# Tuning a nanobody against an Oligoflexus dehydratase

The target was 3-hydroxyacyl-ACP dehydratase from Oligoflexus, an enzyme of fatty acid synthesis, though the sequence used may be just one domain of it. The site lay mostly across its beta strands and took in a few loop residues.

Target: MVDFTAKDIVIAADHPCFAGHFPGHPIFPAVAQIDLVLDLLQKHCNQPLTAVEISKAKFPAPIVPGTTIHVAIKRQDQMVTWQILNSDRIYSTGTLKIAVNSSTQLQ

The binder was a nanobody (VHH) of 112 residues.

Starting design: EVQLVESGGGLVQAGGSLRLSCVASGIDISDDLMAWYRQPPGNERDWVATIWDDDTMYADSVKGRFTVSRDNAKNTLYLQMNSLEPEDTATYYCWDVDSDIWGQGTLVTVSS

Folding the sequences together gives this model.
Amino acid sequence: MVDFTAKDIVIAADHPCFAGHFPGHPIFPAVAQIDLVLDLLQKHCNQPLTAVEISKAKFPAPIVPGTTIHVAIKRQDQMVTWQILNSDRIYSTGTLKIAVNSSTQLQ
Amino acid sequence: EVQLVESGGGLVQAGGSLRLSCVASGIDISDDLMAWYRQPPGNERDWVATIWDDDTMYADSVKGRFTVSRDNAKNTLYLQMNSLEPEDTATYYCWDVDSDIWGQGTLVTVSS
């Protein structure tokens, strides 16, 4: 069972995802949030992982440039629960199904 | 009228236990994203725990000591606090994140 929090991640204003999302009102979109969760989990587990399915998710608040976030991640087998938050807000939470992705073909 | 009311706070010696309750009225919290936050004296609010369905998340400082749970029949959120330490001294708040409703808080004081 994996259970950790990556703290003090700053969502930089020059992040490429903000171009086109949205003129005058930049936000860090849901797909980028999921990619961040997978990146952190892959690094923590030292395994290449892919998302197979999002079971459920909520995005109660937008993440804007310059926001400092914490990403809490729990994993048991193929199931991952994440939450993105700080001292003031909860930005997202949800459940993913993942698969271990390797360069070798599965039998 | 929509309301969250915390109770169960009080004075306890270090190493002791308390169970906080958050009773909801005017809304059904069964499917809601719910959280416990706390505000230590003279400090900002800090996240403690979150529950959505059966999924729970905890701040590192409380992992293994605190347990969040929900009784849907009683429309009540709980926080079981074990192995209390003086740094757990704070006002504890219940928050329904989906409806953006906060309780008024219950004070927990942990003496050494």

All structures and changes in binding described here came from computation, not from measurement. Residues are numbered sequentially along each chain, with no antibody numbering scheme. Every swap was in the binder, and "the parent" means the best design at that point.

## The faces of CDR2 and CDR3

The binder with Trp52→Gln + Val97→Phe was predicted to be a far weaker hit than the starting design. In the parent, Trp52 of CDR2 lay against the target's Lys56, Ala57, Lys58 and Thr93, while Val97 of CDR3 met target Pro60 and Ile90. The variant gave no reliable pose. Losing a broad aromatic face or crowding CDR3 could each have been responsible.

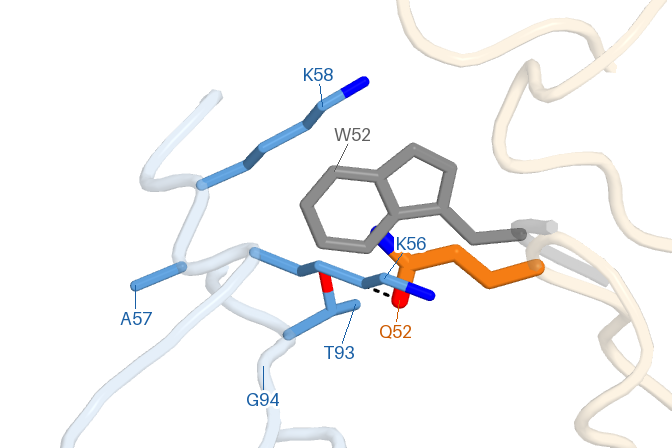
Trp52→Gln, with the old side chain in gray, the new one in orange, and target residues including Lys56, Lys58 and Thr93 in blue. Dashes in these pictures mark polar contacts in a single prediction; the description keeps to bonds found in a majority of the models.

What Asp98→Val did, basically, was sharply reduce predicted binding. This CDR3 aspartate had rested against target Lys58 and formed a salt bridge with it. With valine there, the binder could not be placed with confidence. Since the swap came alone, it suggested that pairing a carboxylate with that lysine mattered a great deal.

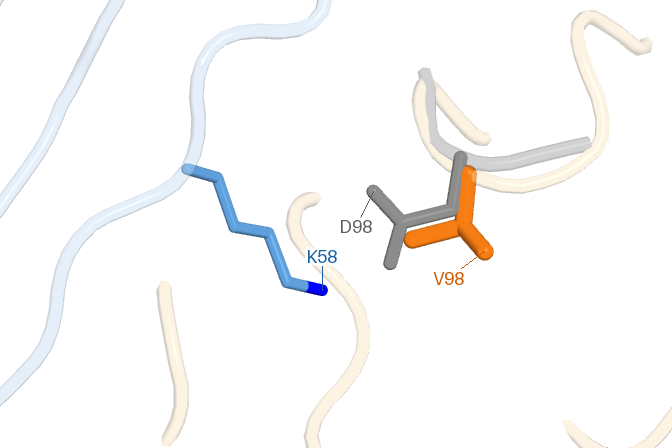
Asp98→Val beside target Lys58, with the variant laid onto the parent's pose.

Judged against the parent, the Trp95→Phe variant's modelled hold on the target was firmer. The CDR3 tryptophan had leaned on target Arg89 and Ile90, whereas phenylalanine only grazed target Asp88. Elsewhere, binder Asp100 gained a salt bridge to target Arg89 and binder Trp47 reached target Gln83, although binder Asp55 lost its hydrogen bond to target Thr95. The smaller ring may have let its neighbours settle more comfortably. This variant became the parent.

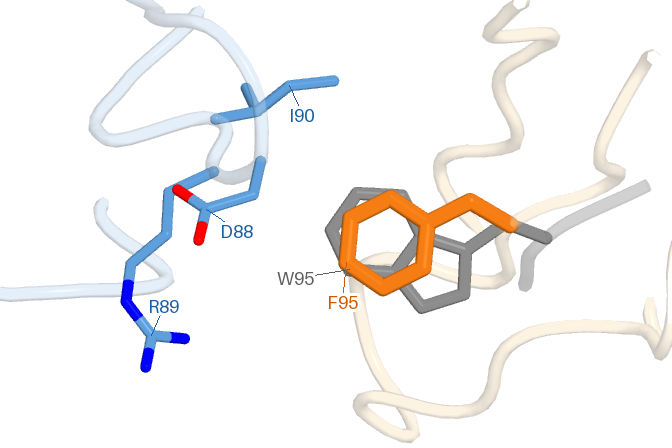
Trp95→Phe with target Asp88, Arg89 and Ile90.

## CDR1 and its neighbours

The bottom line on Leu33→Tyr + Thr56→Ile was much poorer predicted binding. Leu33 in CDR1 had touched target Thr93. Tyrosine kept that contact, reached target Ile90 and hydrogen-bonded to target Gln83, while binder position 56 in CDR2 kept its backbone hydrogen bond to target Lys74. Despite some other gains, binder Trp47 came off target Gln83 and binder Asp98 stopped packing against target Lys58. The larger ring may have nudged the interface out of place, though it was not tested alone.

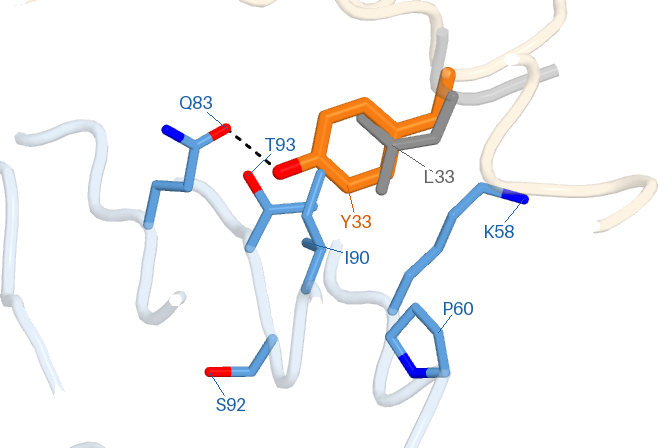
Leu33→Tyr among target residues including Lys58, Gln83, Ile90 and Thr93.

With Leu33→Ile + Met57→Trp, the binder was computed to be a stronger hit than the parent. Ile33 touched target Lys58 and Pro60 as well as Thr93. In CDR2, Trp57 kept methionine's contacts with target Ala72, Ile73, Lys74 and Thr81 and extended over Trp82 and Gln83. Binder Thr50 also met target Ile90, while some framework packing was lost. A flat indole plausibly suited this stretch of sheet, but the credit could not be divided. Both swaps were carried forward.

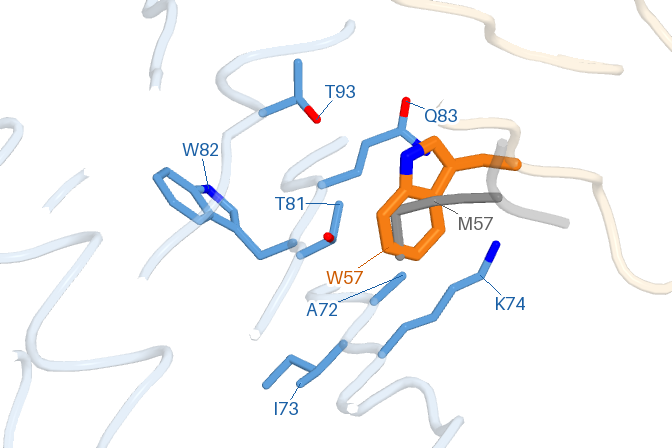
Met57→Trp with target residues including Ala72, Lys74, Trp82 and Gln83.

In effect, Asp32→His + Asp98→Leu cut predicted binding heavily. Asp32 in CDR1 had only brushed target Lys58, and histidine found no steady partner. Leu98 sat against target Pro60 and gave up the salt bridge to target Lys58, which also lost its backbone hydrogen bond with binder Asp31. As with valine earlier, a hydrocarbon side chain seemed a poor substitute for the charge at position 98.

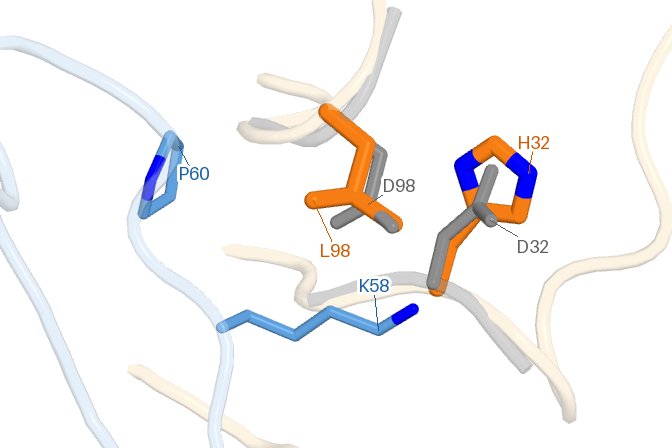
Asp32→His + Asp98→Leu with target Lys58 and Pro60.

Compared with the parent, the Ala35→Leu variant had a far looser predicted hold. Both side chains at this CDR1 position made only glancing contact with target Ile90, and binder Thr50 lost its packing there. Those small changes did not explain so large a drop. Perhaps leucine crowded the binder's own structure.

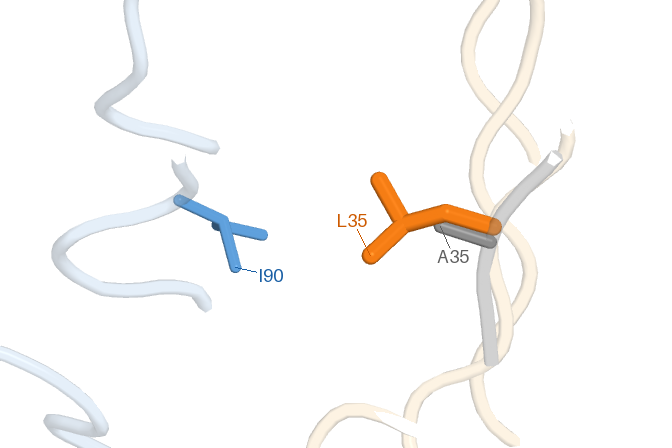
Ala35→Leu near target Ile90.

## Around target Lys74 and Ile90

The verdict on Thr56→Val + Val97→Ala was improved binding in the model. Val56 kept the backbone hydrogen bond to target Lys74, and Ala97 only skimmed target Pro60 and Ile90, where valine had been in close contact. Meanwhile, binder Ile33 reached target Ile90, and framework Tyr37 settled against target Ser87 and hydrogen-bonded to the backbone of target Asn86. Binder Thr50 lost its packing against target Gln83. Trimming position 97 may have allowed a closer approach, although neither swap was isolated. The pair went into the parent.

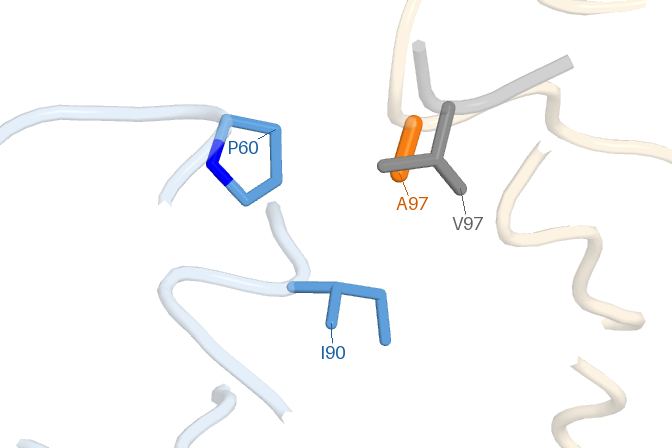
Val97→Ala with target Pro60 and Ile90.

The binder carrying Asp32→Phe + Val56→Leu came out as a weaker predicted hit than that new parent. Phe32 hardly engaged target Lys58, just like aspartate, and Leu56 preserved the backbone bond to target Lys74. Binder Thr50 regained its packing against target Gln83, but framework Arg45 lost a hydrogen bond to the backbone of target Ser87. The added hydrophobic bulk apparently found nothing to bury itself against.

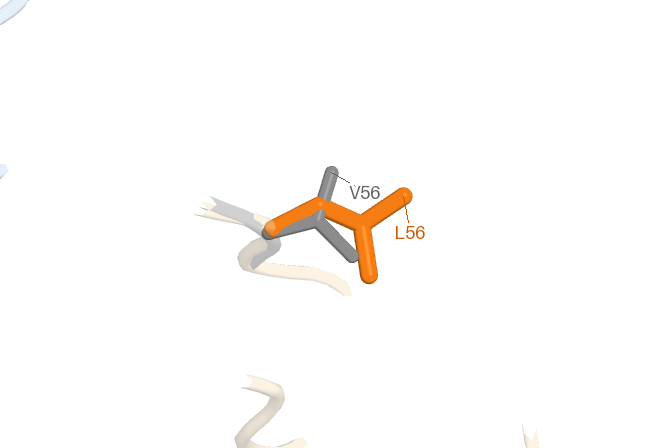
Val56→Leu, with no target residue close enough to be drawn.

## CDR2 along the strands

What Thr50→Lys + Asp53→Gly did was reduce computed binding. Thr50 had hydrogen-bonded to target Gln83. Lysine did too, adding a bond to target Thr93 and packing against target Gln83 and Ile90. However, Gly53 lost the aspartate's salt bridge to target Lys56, and binder Asp55 lost its bridge to the same residue. Adding a positive charge and removing a negative one probably suited this lysine-rich surface poorly.

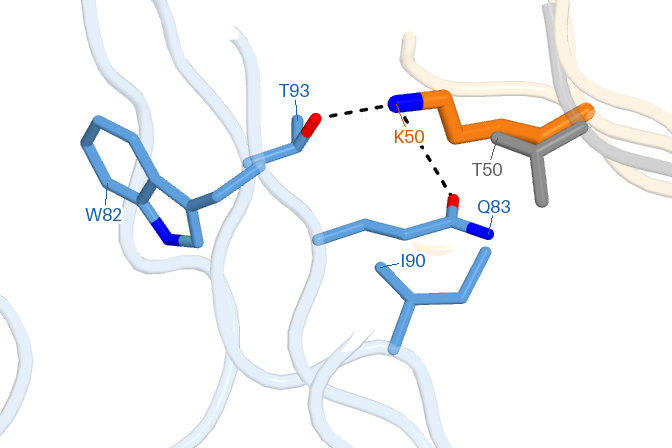
Thr50→Lys with target Trp82, Gln83, Ile90 and Thr93.

Next to the parent, the Thr50→Gln variant's expected hold was looser. Like lysine, glutamine hydrogen-bonded to target Gln83 and Thr93 and lay against target Gln83 and Ile90. It made more contact than threonine, so the contacts did not account for the result. One possibility was that burying and immobilising a long polar side chain cost more than it returned.

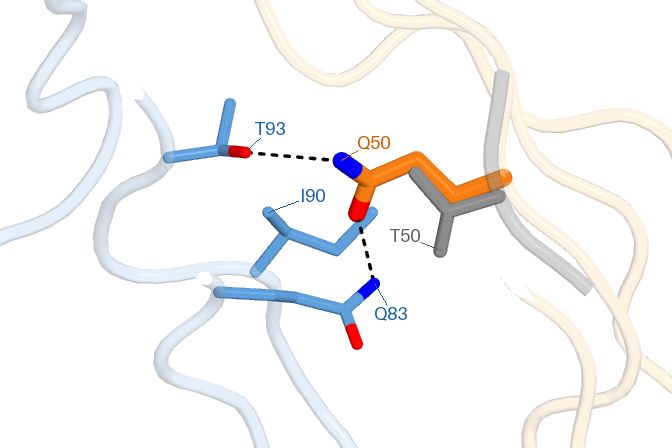
Thr50→Gln with target Gln83, Ile90 and Thr93.

For Trp57→Val, the bottom line was far poorer modelled binding. Tryptophan had covered target Ala72 to Lys74 and Thr81 to Gln83, whereas valine reached only Gln83. Binder Tyr37, Trp47 and Thr50 picked up some packing, but binder Asp100 lost its salt bridge to target Arg89. This lone swap was good evidence that the broad ring carried much of the interface.

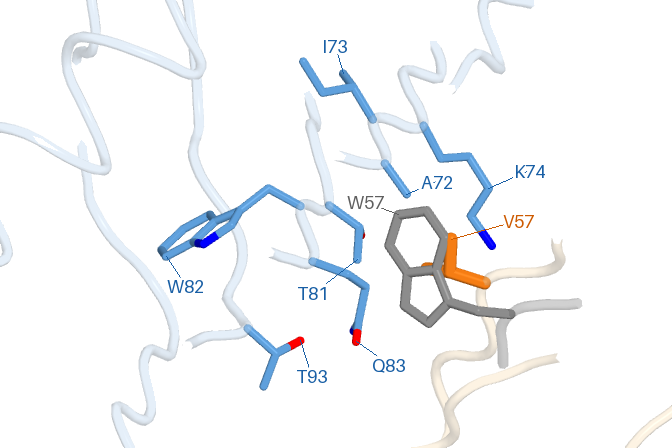
Trp57→Val with target residues including Ala72, Lys74, Thr81 and Gln83.

The binder with Asp53→Trp + Asp55→Glu was a much weaker hit than the parent in the prediction. Each aspartate had paired with target Lys56, and neither replacement held a steady contact, even though glutamate kept the charge. In the framework, Tyr37 lost its bond to the backbone of target Arg89, and Arg45 let go of target Ser87 and Asp88. That wider disruption may explain why the drop exceeded the one for Thr50→Lys + Asp53→Gly, which also lost the pairing with target Lys56.

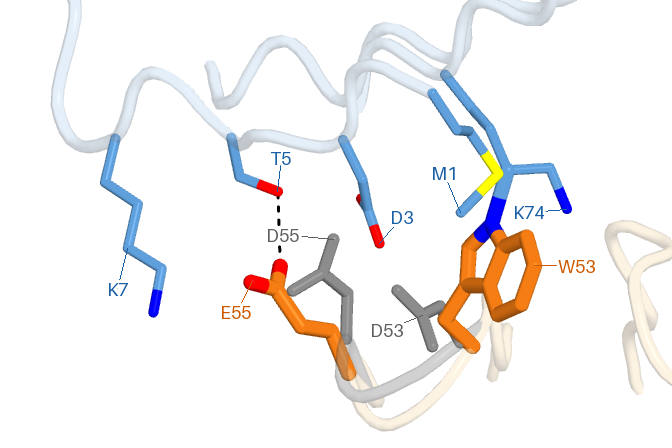
Asp53→Trp + Asp55→Glu with target Met1, Asp3, Thr5, Lys7 and Lys74, the parent laid onto the variant's pose.

## CDR3 and the target's Arg89

Basically, Val56→Asn + Asp100→Asn left predicted binding about where it was. Asn56 kept the backbone bond to target Lys74, as had every residue tried there, which made sense for a main-chain interaction. Asn100 in CDR3 traded the salt bridge with target Arg89 for simple packing. That bridge therefore looked dispensable, unless the swaps offset each other. The parent was retained.

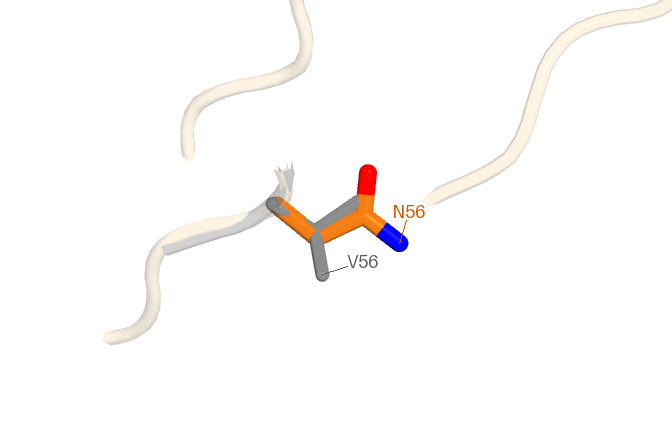
Val56→Asn, with no target residue near enough to appear.

Judged against the parent, the Phe95→Ile + Asp98→Pro variant's computed hold was far looser. Phe95 had by then come to rest against target Arg89, but isoleucine made no lasting contact. Pro98 abandoned target Lys58 and only grazed target Pro60. Losing that salt bridge again was a likely cause, though the missing ring or proline's constraint on the loop could have contributed.

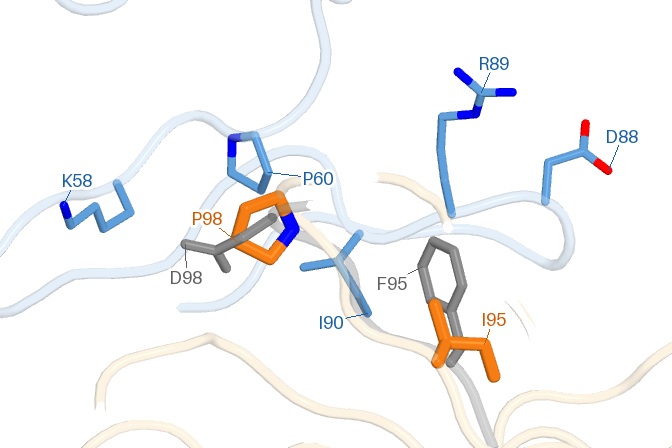
Phe95→Ile + Asp98→Pro with target Lys58, Pro60, Asp88, Arg89 and Ile90.

## Around target Lys58 and Gln83

The upshot of Asp31→Gln + Ile33→Asp was much poorer predicted binding. In the parent's CDR1, Asp31 made a backbone hydrogen bond with target Lys58, and Ile33 nestled among target Lys58, Pro60, Ile90 and Thr93. No trustworthy pose emerged for the variant. Pushing a carboxylate into that largely nonpolar patch seemed the likelier problem.

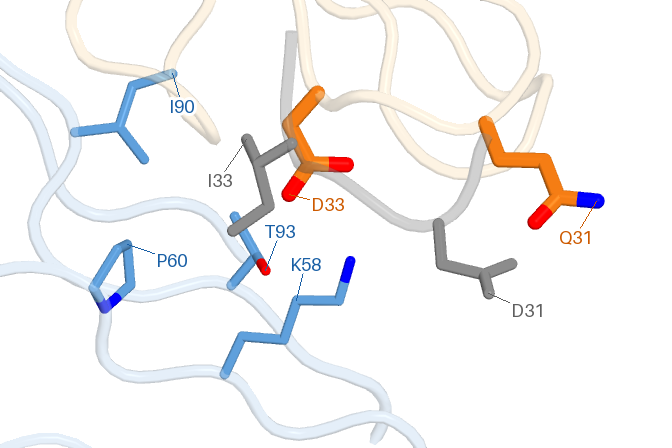
Asp31→Gln + Ile33→Asp with target Lys58, Pro60, Ile90 and Thr93.

With Thr50→Met + Trp57→Tyr, the binder was modelled as a far weaker hit than the parent. Its placement was too uncertain for contacts to be read. Methionine lacked the hydroxyl that threonine could offer target Gln83, and tyrosine had less ring surface than tryptophan to spread over the strands. Either change could have hurt.

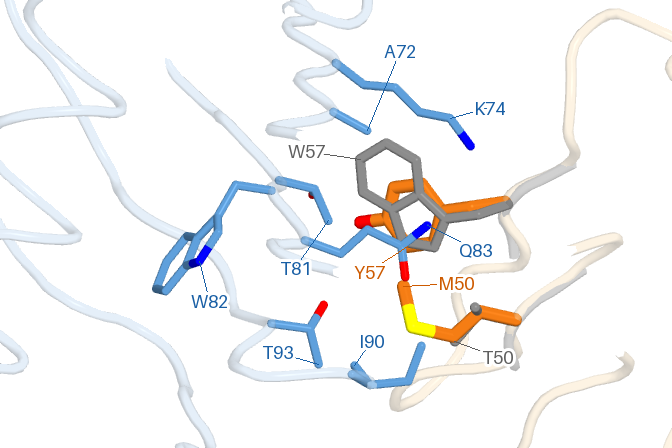
Thr50→Met + Trp57→Tyr laid onto the parent's pose, with target residues including Lys74, Thr81, Gln83 and Ile90.

## The whole interface

The best design overall carried Leu33→Ile + Thr56→Val + Met57→Trp + Trp95→Phe + Val97→Ala. It was predicted to bind far better than the starting design, and its interface was modelled with confidence.

Final design: EVQLVESGGGLVQAGGSLRLSCVASGIDISDDIMAWYRQPPGNERDWVATIWDDDVWYADSVKGRFTVSRDNAKNTLYLQMNSLEPEDTATYYCFDADSDIWGQGTLVTVSS

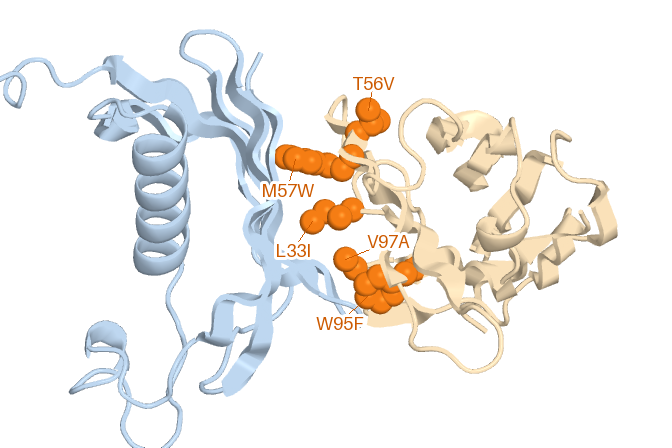
The final complex, with the target in pale blue, the binder in pale orange, and side chains that differ from the start as orange spheres.

The predictions favored a binder with broad nonpolar contact on the strands and acidic residues facing the target's lysines. The clearest cases were tryptophan at binder position 57, spanning the strands around target Lys74 and Gln83, and aspartate at 98, paired with target Lys58. Paired swaps gave less direct support for the binder's isoleucine at 33, tryptophan at 52, and aspartates at 53 and 55 facing target Lys56.

Elsewhere on the binder they favored modest size: alanine at 35, threonine at 50, phenylalanine over tryptophan at 95, and alanine at 97 together with valine at 56. Framework Tyr37 and Arg45 held the target's loop around Ser87, while binder positions 56 and 100 jointly tolerated asparagine. The changes to avoid, by these predictions, were stripping the acids that faced target Lys56 and Lys58, shrinking binder Trp57, lengthening the side chains at 35 or 50, and probably placing a charge or a large ring at 33.